Substitutions in a minibinder against a Curtobacterium acetyltransferase

The binder covered a mostly helical surface of an acetyltransferase from Curtobacterium. Leucine, tryptophan, threonine, valine and alanine side chains lay beside acidic aspartates there, and nearby loops added phenylalanine, proline, arginine and glutamate. All structures and binding effects described here were computed, and none was measured.

Target sequence: MQAARVVDGALVRAAEQRDLDVIHGLHVEAVLHSTAIWRDDPFPRLWFDTWLVDRAAGGFPVLVAEFDGVVAGYVTYGPWRENPGYRFSVEDSIYLDPRFHGRGIGSTLLRAAIEHAIDAGHHVMIADIASDNTASIRLHERLGFEHVTVVPEVGRKFDRWLDLVIMRLPLV

Starting design, a 72-residue minibinder: MKEVLRRIGFYYMAFHEGKYLSEADQEDFVELLRKAGDYDLADKLHKSPSLKDHLENHVEEIEEIIRMLMRQ

Modelled complex:
């Protein structure tokens, strides 16, 4: 478990139950008002309580960034795919409150997730990003992720087809 | 108790994620409900066509069990 630390003016720490209202709110915004999550309806608030328990049991981090006592965003990673052969391949998920964009908080969170994954012995981190999410693509580029492919028209949301950008970062 | 919460939570999450829930999962969940002390709901699940159908029809009762277990 990584200790809390201050990086670039933000406190990065493990998420706790007290953070789940904010985490759920970021999820709801992503589902209802963006292509960050390819669902039409958000998970219920209680889902996140069970999710936090499950992440901890699996050894996967949920990290929040606090700026001036306000949770500005969170990052996690988990299995990229279910079959056991993928057990060293993880997928990151990162969500920021738009009010905190442009402050380096995304880079700080993603770097913390990468460091955790390296320490945990994972081999590669995958990012699956909607092609119109330019901010996330550039964030991942800045942290050294390489473009692998674009899979056209594999998602559907807002009555339109969505393309998937797949990026990867070797963790060795 | 934490183990029962974790396992019920697993099925609750899987249901909302749209994952397949098998007959074996249904049998497992019946026993989890008994361990949580809700024998009436466990009996209803035992008689249900599937775990998915049971969760669709009883999600609020399952949520209350989860909340109860979290308070312990």
């Amino acid at each position: 478990m990584q200790a809390a630390r201050v990086v670039d003016g933000a406190l990065v720490r493990a998420a706790e139950q007290r953070d789940l209202d904010v985490i759920h709110g970021l999820h709801v915004e992503a589902v209802l008002h963006s292509t960050a999550i390819w669902r039409d309806d958000p998970f219920p608030r209680l889902w996140f309580d069970t999710w936090l328990v499950d992440r901890a049991a699996g050894g996967f981090p949920v990290l929040v960034a606090e700026f001036d006592g306000v949770v500005a965003g969170y990052v996690t990673y988990g299995p990229w795919r279910e079959n056991p052969g993928y057990r060293f391949s993880v997928e990151d998920s990162i969500y920021l409150d738009p009010r905190f964009h442009g402050r380096g908080i995304g880079s700080t969170l993603l770097r913390a997730a990468i460091e955790h994954a390296i320490d945990a012995g994972h081999h590669v981190m995958i990012a699956d990003i909607a092609s119109d999410n330019t901010a996330s693509i550039r964030l991942h580029e800045r942290l050294g992720f390489e473009h692998v492919t674009v899979v056209p028209e594999v998602g559907r949301k807002f009555d339109r087809w969505l393309d998937l950008v797949i990026m990867r970062l070797p963790l060795v | 108790m934490k183990e029962v919460l974790r396992r019920i939570g697993f099925y609750y999450m899987a249901f909302h994620e749209g994952k397949y829930l098998s007959e074996a999962d249904q049998e497992d969940f019946v026993e989890l409900l008994r361990k949580a002390g809700d024998y009436d709901l466990a009996d209803k699940l035992h008689k249900s066509p599937s775990l998915k159908d049971h969760l669709e029809n009883h999600v609020e009762e399952i949520e209350e069990i989860i909340r109860m277990l979290m308070r312990q």

In helix 1 of the binder, R6 lay against target V53 and A57, while Y12, M13, H16 and E17 gathered around target W47. Binder K19, in the following loop, formed a salt bridge with target E82. In binder helix 4, E63, I66 and R67 rested on target L46, and M70 on target D49. Each mutant was made from the best design so far, called the baseline, and compared with it. Changes always refer to the binder and were carried forward only where stated.

The mutant with Y12F and E17D underperformed the starting design by a wide margin in silico. F12 still touched target L46 and W47, as the tyrosine had, but the shorter D17 kept only target F43 and no longer reached W47. Either that lost reach or the missing tyrosine hydroxyl could have been responsible.

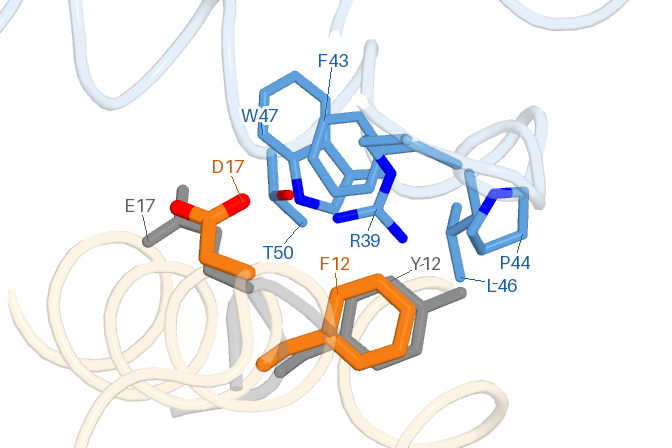
Y12F and E17D near target F43, L46 and W47, with old side chains in gray, new ones in orange and target residues in blue. In every panel, a dashed line is a polar contact in that particular model; some don't hold up in repeat predictions, and the text doesn't count them.

With R6H and F10Q, predicted affinity increased. H6 retained the arginine's contacts with target V53 and A57, and added packing and a hydrogen bond to target D54. Q10 also hydrogen-bonded to D54, where the phenylalanine had made no lasting target contact. Polar partners probably suited this carboxylate, although neither change was tested alone. Both entered the baseline.

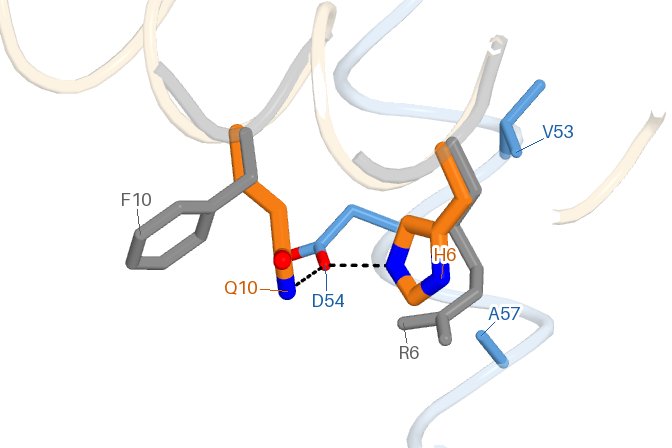
R6H and F10Q beside target V53, D54 and A57.

H16W with E17I made the modelled interface deteriorate sharply. H16 had nestled against target F43, P44 and W47, with a backbone hydrogen bond to target R39, and E17 had touched F43 and W47. The mutant could not be placed reliably, so crowding by the larger tryptophan remained only a possibility.

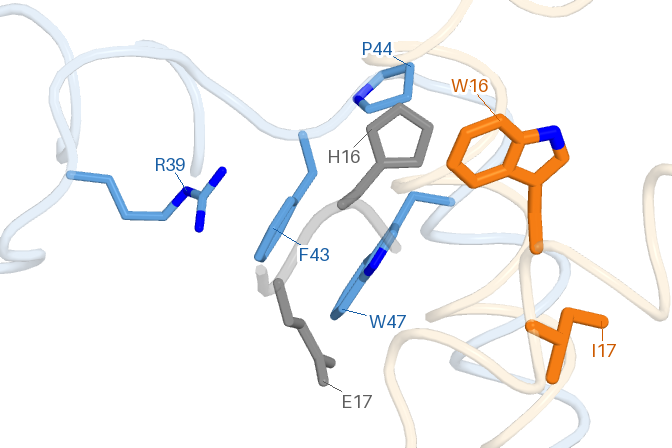
H16W and E17I laid onto the earlier design's pose, with target R39, F43, P44 and W47.

Combining M13V and E17N left the design much less likely to bind, by the model. In the baseline, M13 stretched across target W47, T50, W51 and D54 and had a backbone hydrogen bond to W47. No dependable bound arrangement emerged for the mutant. Both new side chains are shorter and less favorable in a helix, which may have cost both reach and stability.

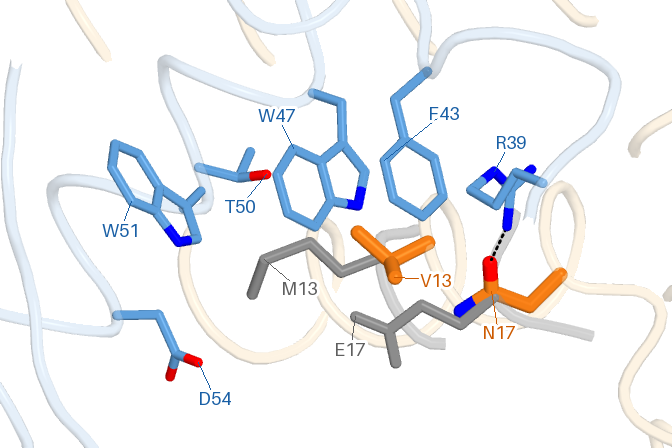
M13V and E17N with target F43, W47, T50, W51 and D54.

For K19R and E63D, predicted affinity decreased greatly. R19 kept the positive charge but lost the salt bridge to target E82, while D63 still touched target L46. Elsewhere, binder H6 lost target V53 and binder I66 lost target T50, although binder M70 gained V53. These scattered effects suggested a shift in how the binder sat.

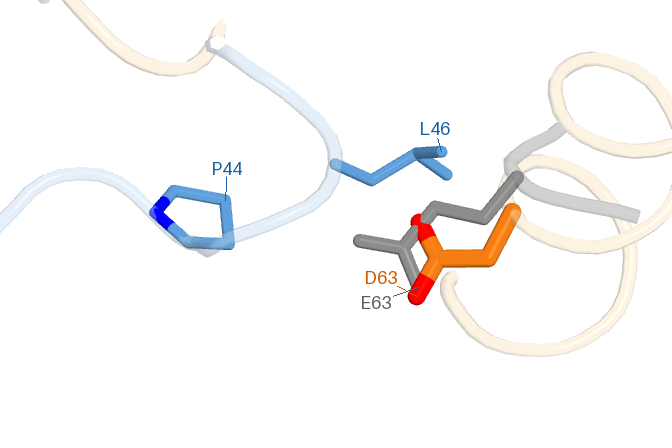
E63D next to target P44 and L46.

The E17D and M70H mutant strongly underperformed the baseline in silico. D17 again held target F43 without W47, and H70 added target V53 to the methionine's contact with D49. Binder M13 also parted from target D54, and binder I66 from target T50. The losses appeared to outweigh the added contact.

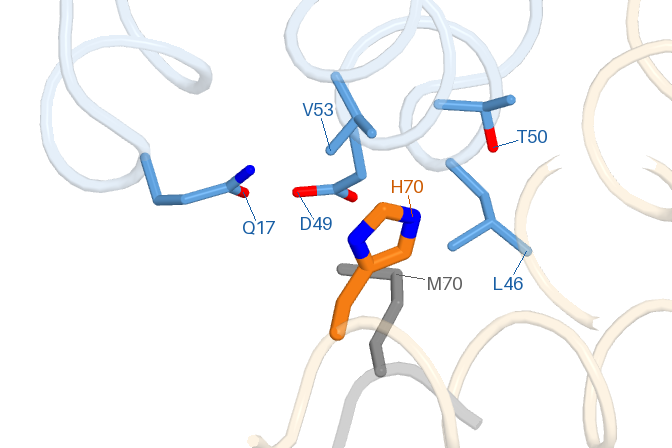
M70H among target L46, D49, T50 and V53.

Q10F and M13R left predicted affinity about the same. Restoring phenylalanine removed the hydrogen bond from position 10 to target D54. R13, however, preserved the methionine's packing, formed a salt bridge with D54, and exchanged the backbone hydrogen bond to target W47 for bonds to the side chain and backbone of target T50. Binder E17 gained a hydrogen bond to W47. Gains and losses may have cancelled, and the baseline was retained.

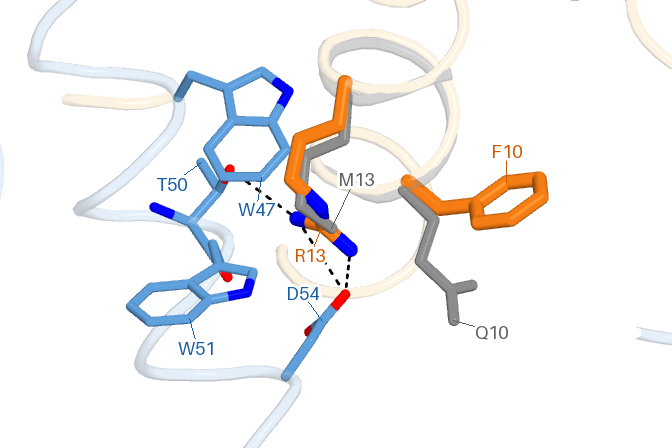
M13R and Q10F facing target W47, T50, W51 and D54.

With H6R and M13Q, predicted affinity decreased. R6 formed a salt bridge with target D54 and stayed on A57, but left V53. Q13 kept target W47, T50 and W51 and hydrogen-bonded to the T50 backbone, yet lost the methionine's contact with D54 and backbone bond to W47. Binder Q10 gained packing against D54. Glutamine may have covered this patch less well than methionine or the longer arginine, but its effect was not isolated.

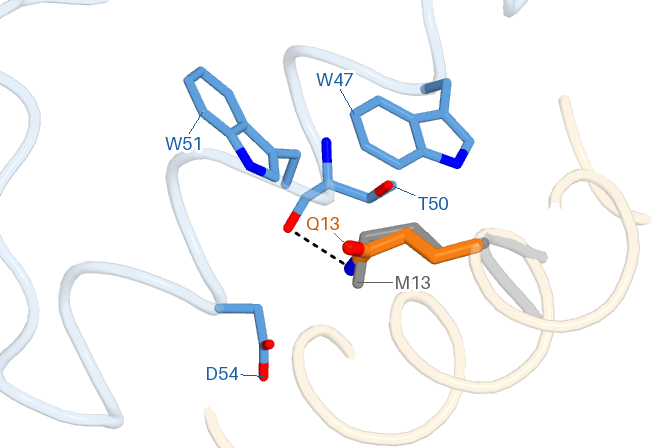
M13Q with target W47, T50, W51 and D54.

The mutant carrying H16F and S22D performed on a par with the baseline in silico and was not adopted. F16 reproduced the histidine's contacts with target F43, P44 and W47 and the backbone hydrogen bond to target R39, suggesting that another compact ring could serve here. Loop position 22 made no sustained target contact as either serine or aspartate.

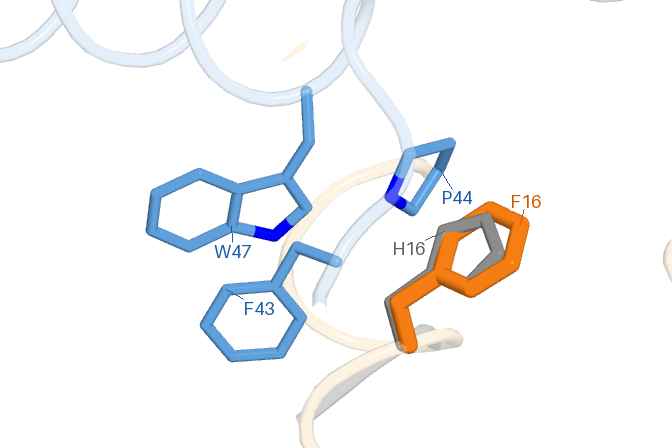
H16F against target F43, P44 and W47.

Y12F together with E17F caused a large decrease in predicted affinity. The original residues had spanned target F43, L46 and W47 between them, but the mutant's placement was too uncertain to assign new contacts. Both changes removed polar groups, and a more hydrophobic face was apparently not enough to suit this aromatic patch.

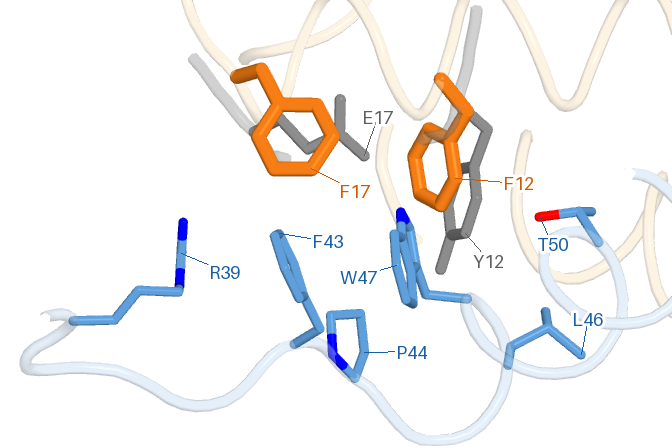
E17F and Y12F around target F43, L46 and W47.

After Y12F and M70G, the modelled interface deteriorated markedly. F12 kept target L46 and W47 and added P44, whereas G70 only grazed target Q17 and the methionine's former partner, D49. Binder L69 replaced I66 against target T50, and the salt bridge from binder K19 to target E82 disappeared. Glycine may have loosened helix 4, although every mutant containing Y12F had fared poorly.

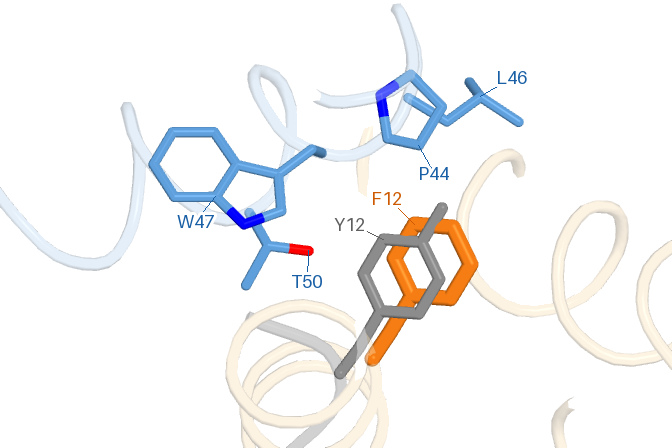
Y12F beside target P44, L46, W47 and T50.

By the model, Y12L with M70S made binding far less likely. The changes removed the aromatic ring from target L46 and W47 and shortened the side chain that had met target D49. Reduced packing from both helices was a plausible cause, but there was no trustworthy pose in which to check it.

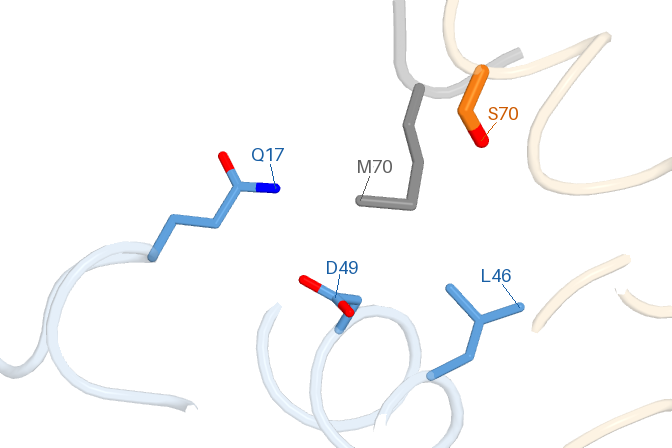
M70S laid onto the earlier design's pose, near target Q17, L46 and D49.

E17W and E63F gave a mutant that underperformed severely in silico. Bulky rings replaced the glutamates that had lain against target F43 and W47 and against target L46, respectively. The bound position was unresolved, so the contacts could not distinguish excess bulk from lost charge.

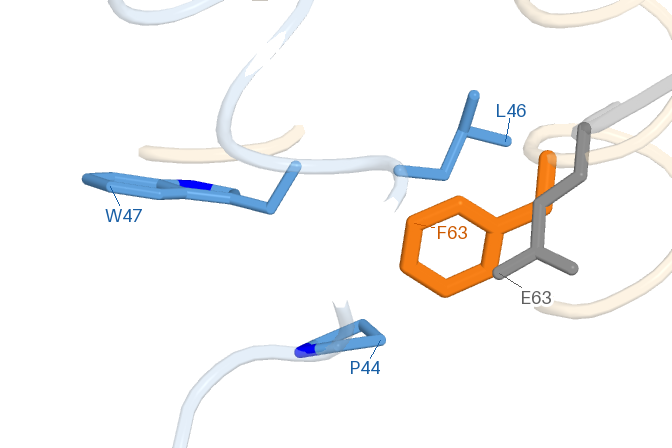
E63F with target P44, L46 and W47.

L45A and M70L gave a mutant that outperformed the baseline in silico. Binder position 45, in helix 3, had no persistent target contact before or after, and L70 rested on target D49 as methionine had. The contacts therefore did not explain the gain. Alanine and leucine both favor helices, so an effect on the binder's own structure was possible. Both changes joined the baseline.

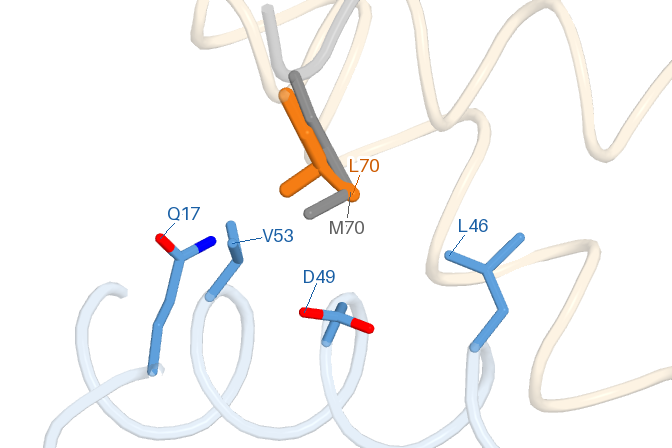
M70L near target Q17, L46, D49 and V53.

With H6R and M13R, the design was about as likely to bind as the baseline, by the model, and neither change was kept. Both arginines formed salt bridges with target D54, but position 6 gave up target V53 and A57. R13 again preserved the methionine's packing and hydrogen-bonded to target T50 in place of W47, while binder E17 gained a hydrogen bond to W47. The added polar interactions may have offset the lost packing.

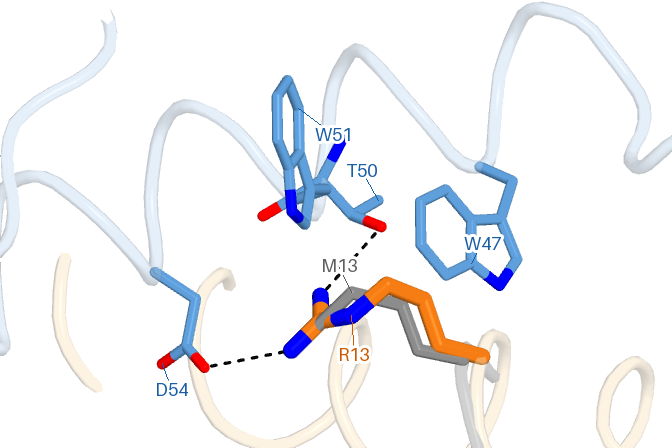
M13R alongside target W47, T50, W51 and D54.

Pairing E17D with I66L decreased predicted affinity steeply. D17 once more touched target F43 but fell short of W47. L66 only brushed target L46 and T50, where isoleucine had been seated, and binder H6 lost target V53 and A57. Since leucine and isoleucine are the same size, branching may have mattered, though E17D could have accounted for the decline.

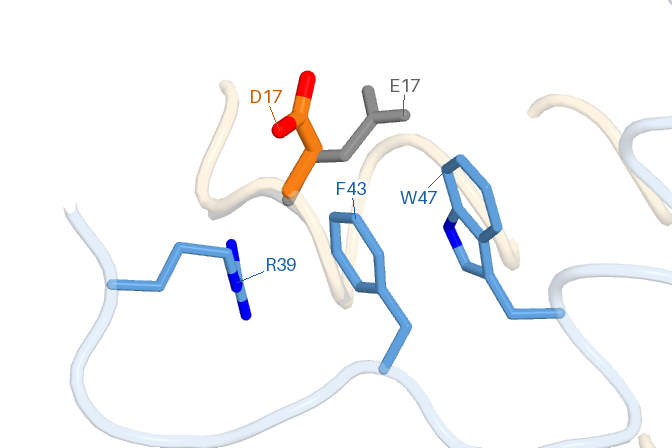
E17D near target R39, F43 and W47.

On introducing H16Y and E63L, the modelled interface deteriorated substantially. Y16 kept the histidine's contacts and L63 stayed on target L46, but binder Y12 lost L46 and binder H6 lost target V53 and A57. Because phenylalanine had been tolerated at position 16, the extra hydroxyl or the loss of glutamate at 63 may have displaced helix 1.

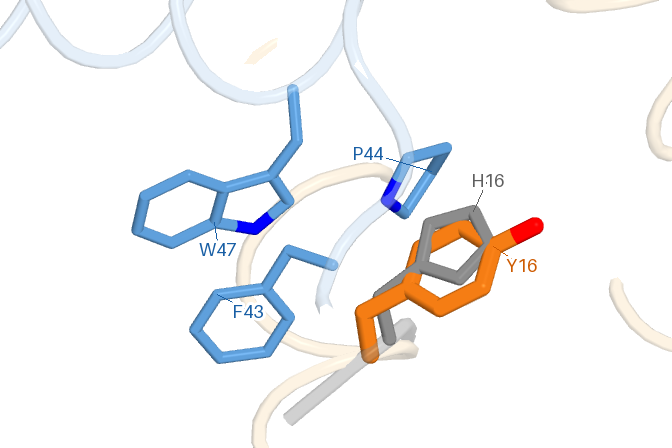
H16Y beside target F43, P44 and W47.

The G9Y and R67L mutant was much less likely to bind, by the model. G9 had lain just within reach of target T50, and R67 had leaned on target L46. No reliable complex was obtained. Tyrosine may have been too large for the space beside T50, but the loss of arginine could also have contributed.

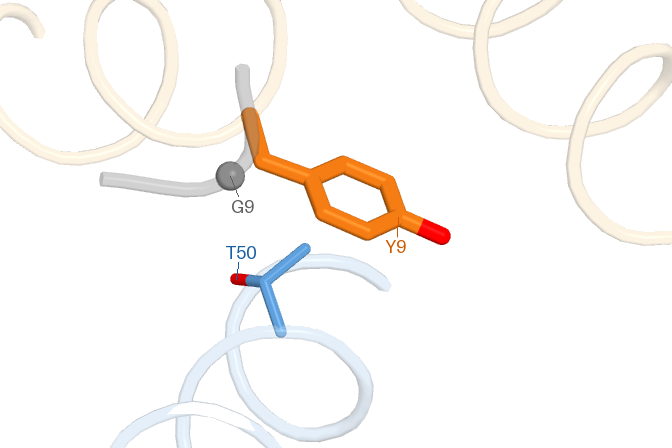
G9Y next to target T50.

The best design overall carried R6H, F10Q, L45A and M70L. It far outperformed the starting design in silico, and its interface was predicted with confidence.

Final sequence: MKEVLHRIGQYYMAFHEGKYLSEADQEDFVELLRKAGDYDLADKAHKSPSLKDHLENHVEEIEEIIRMLLRQ

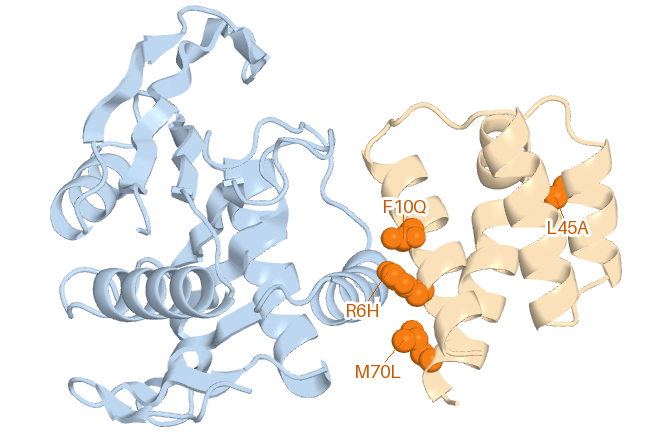
The whole final complex, with the target in pale blue, the binder in pale orange and side chains that differ from the start as orange spheres.

For this target, the predictions favored a binder that surrounded W47 and its neighbors with tyrosine at position 12, a long side chain at 13 (methionine, or arginine in the pairings tried), a compact ring at 16 (histidine or phenylalanine) and glutamate at 17. They also favored hydrogen-bond donors toward target D54, supplied together by binder H6 and Q10, and lysine at 19 opposite target E82. In helix 4, the preferred arrangement placed E63, I66 and R67 over target L46, with leucine at 70 against target D49.

Because changes were tested in pairs, the case against any single one remained an inference. Within that limit, the predictions favored leaving binder Y12, E17, K19, E63, I66 and R67 in place, and avoiding bulk at 9, valine or glutamine at 13, tyrosine or tryptophan at 16, and glycine, serine or histidine at 70.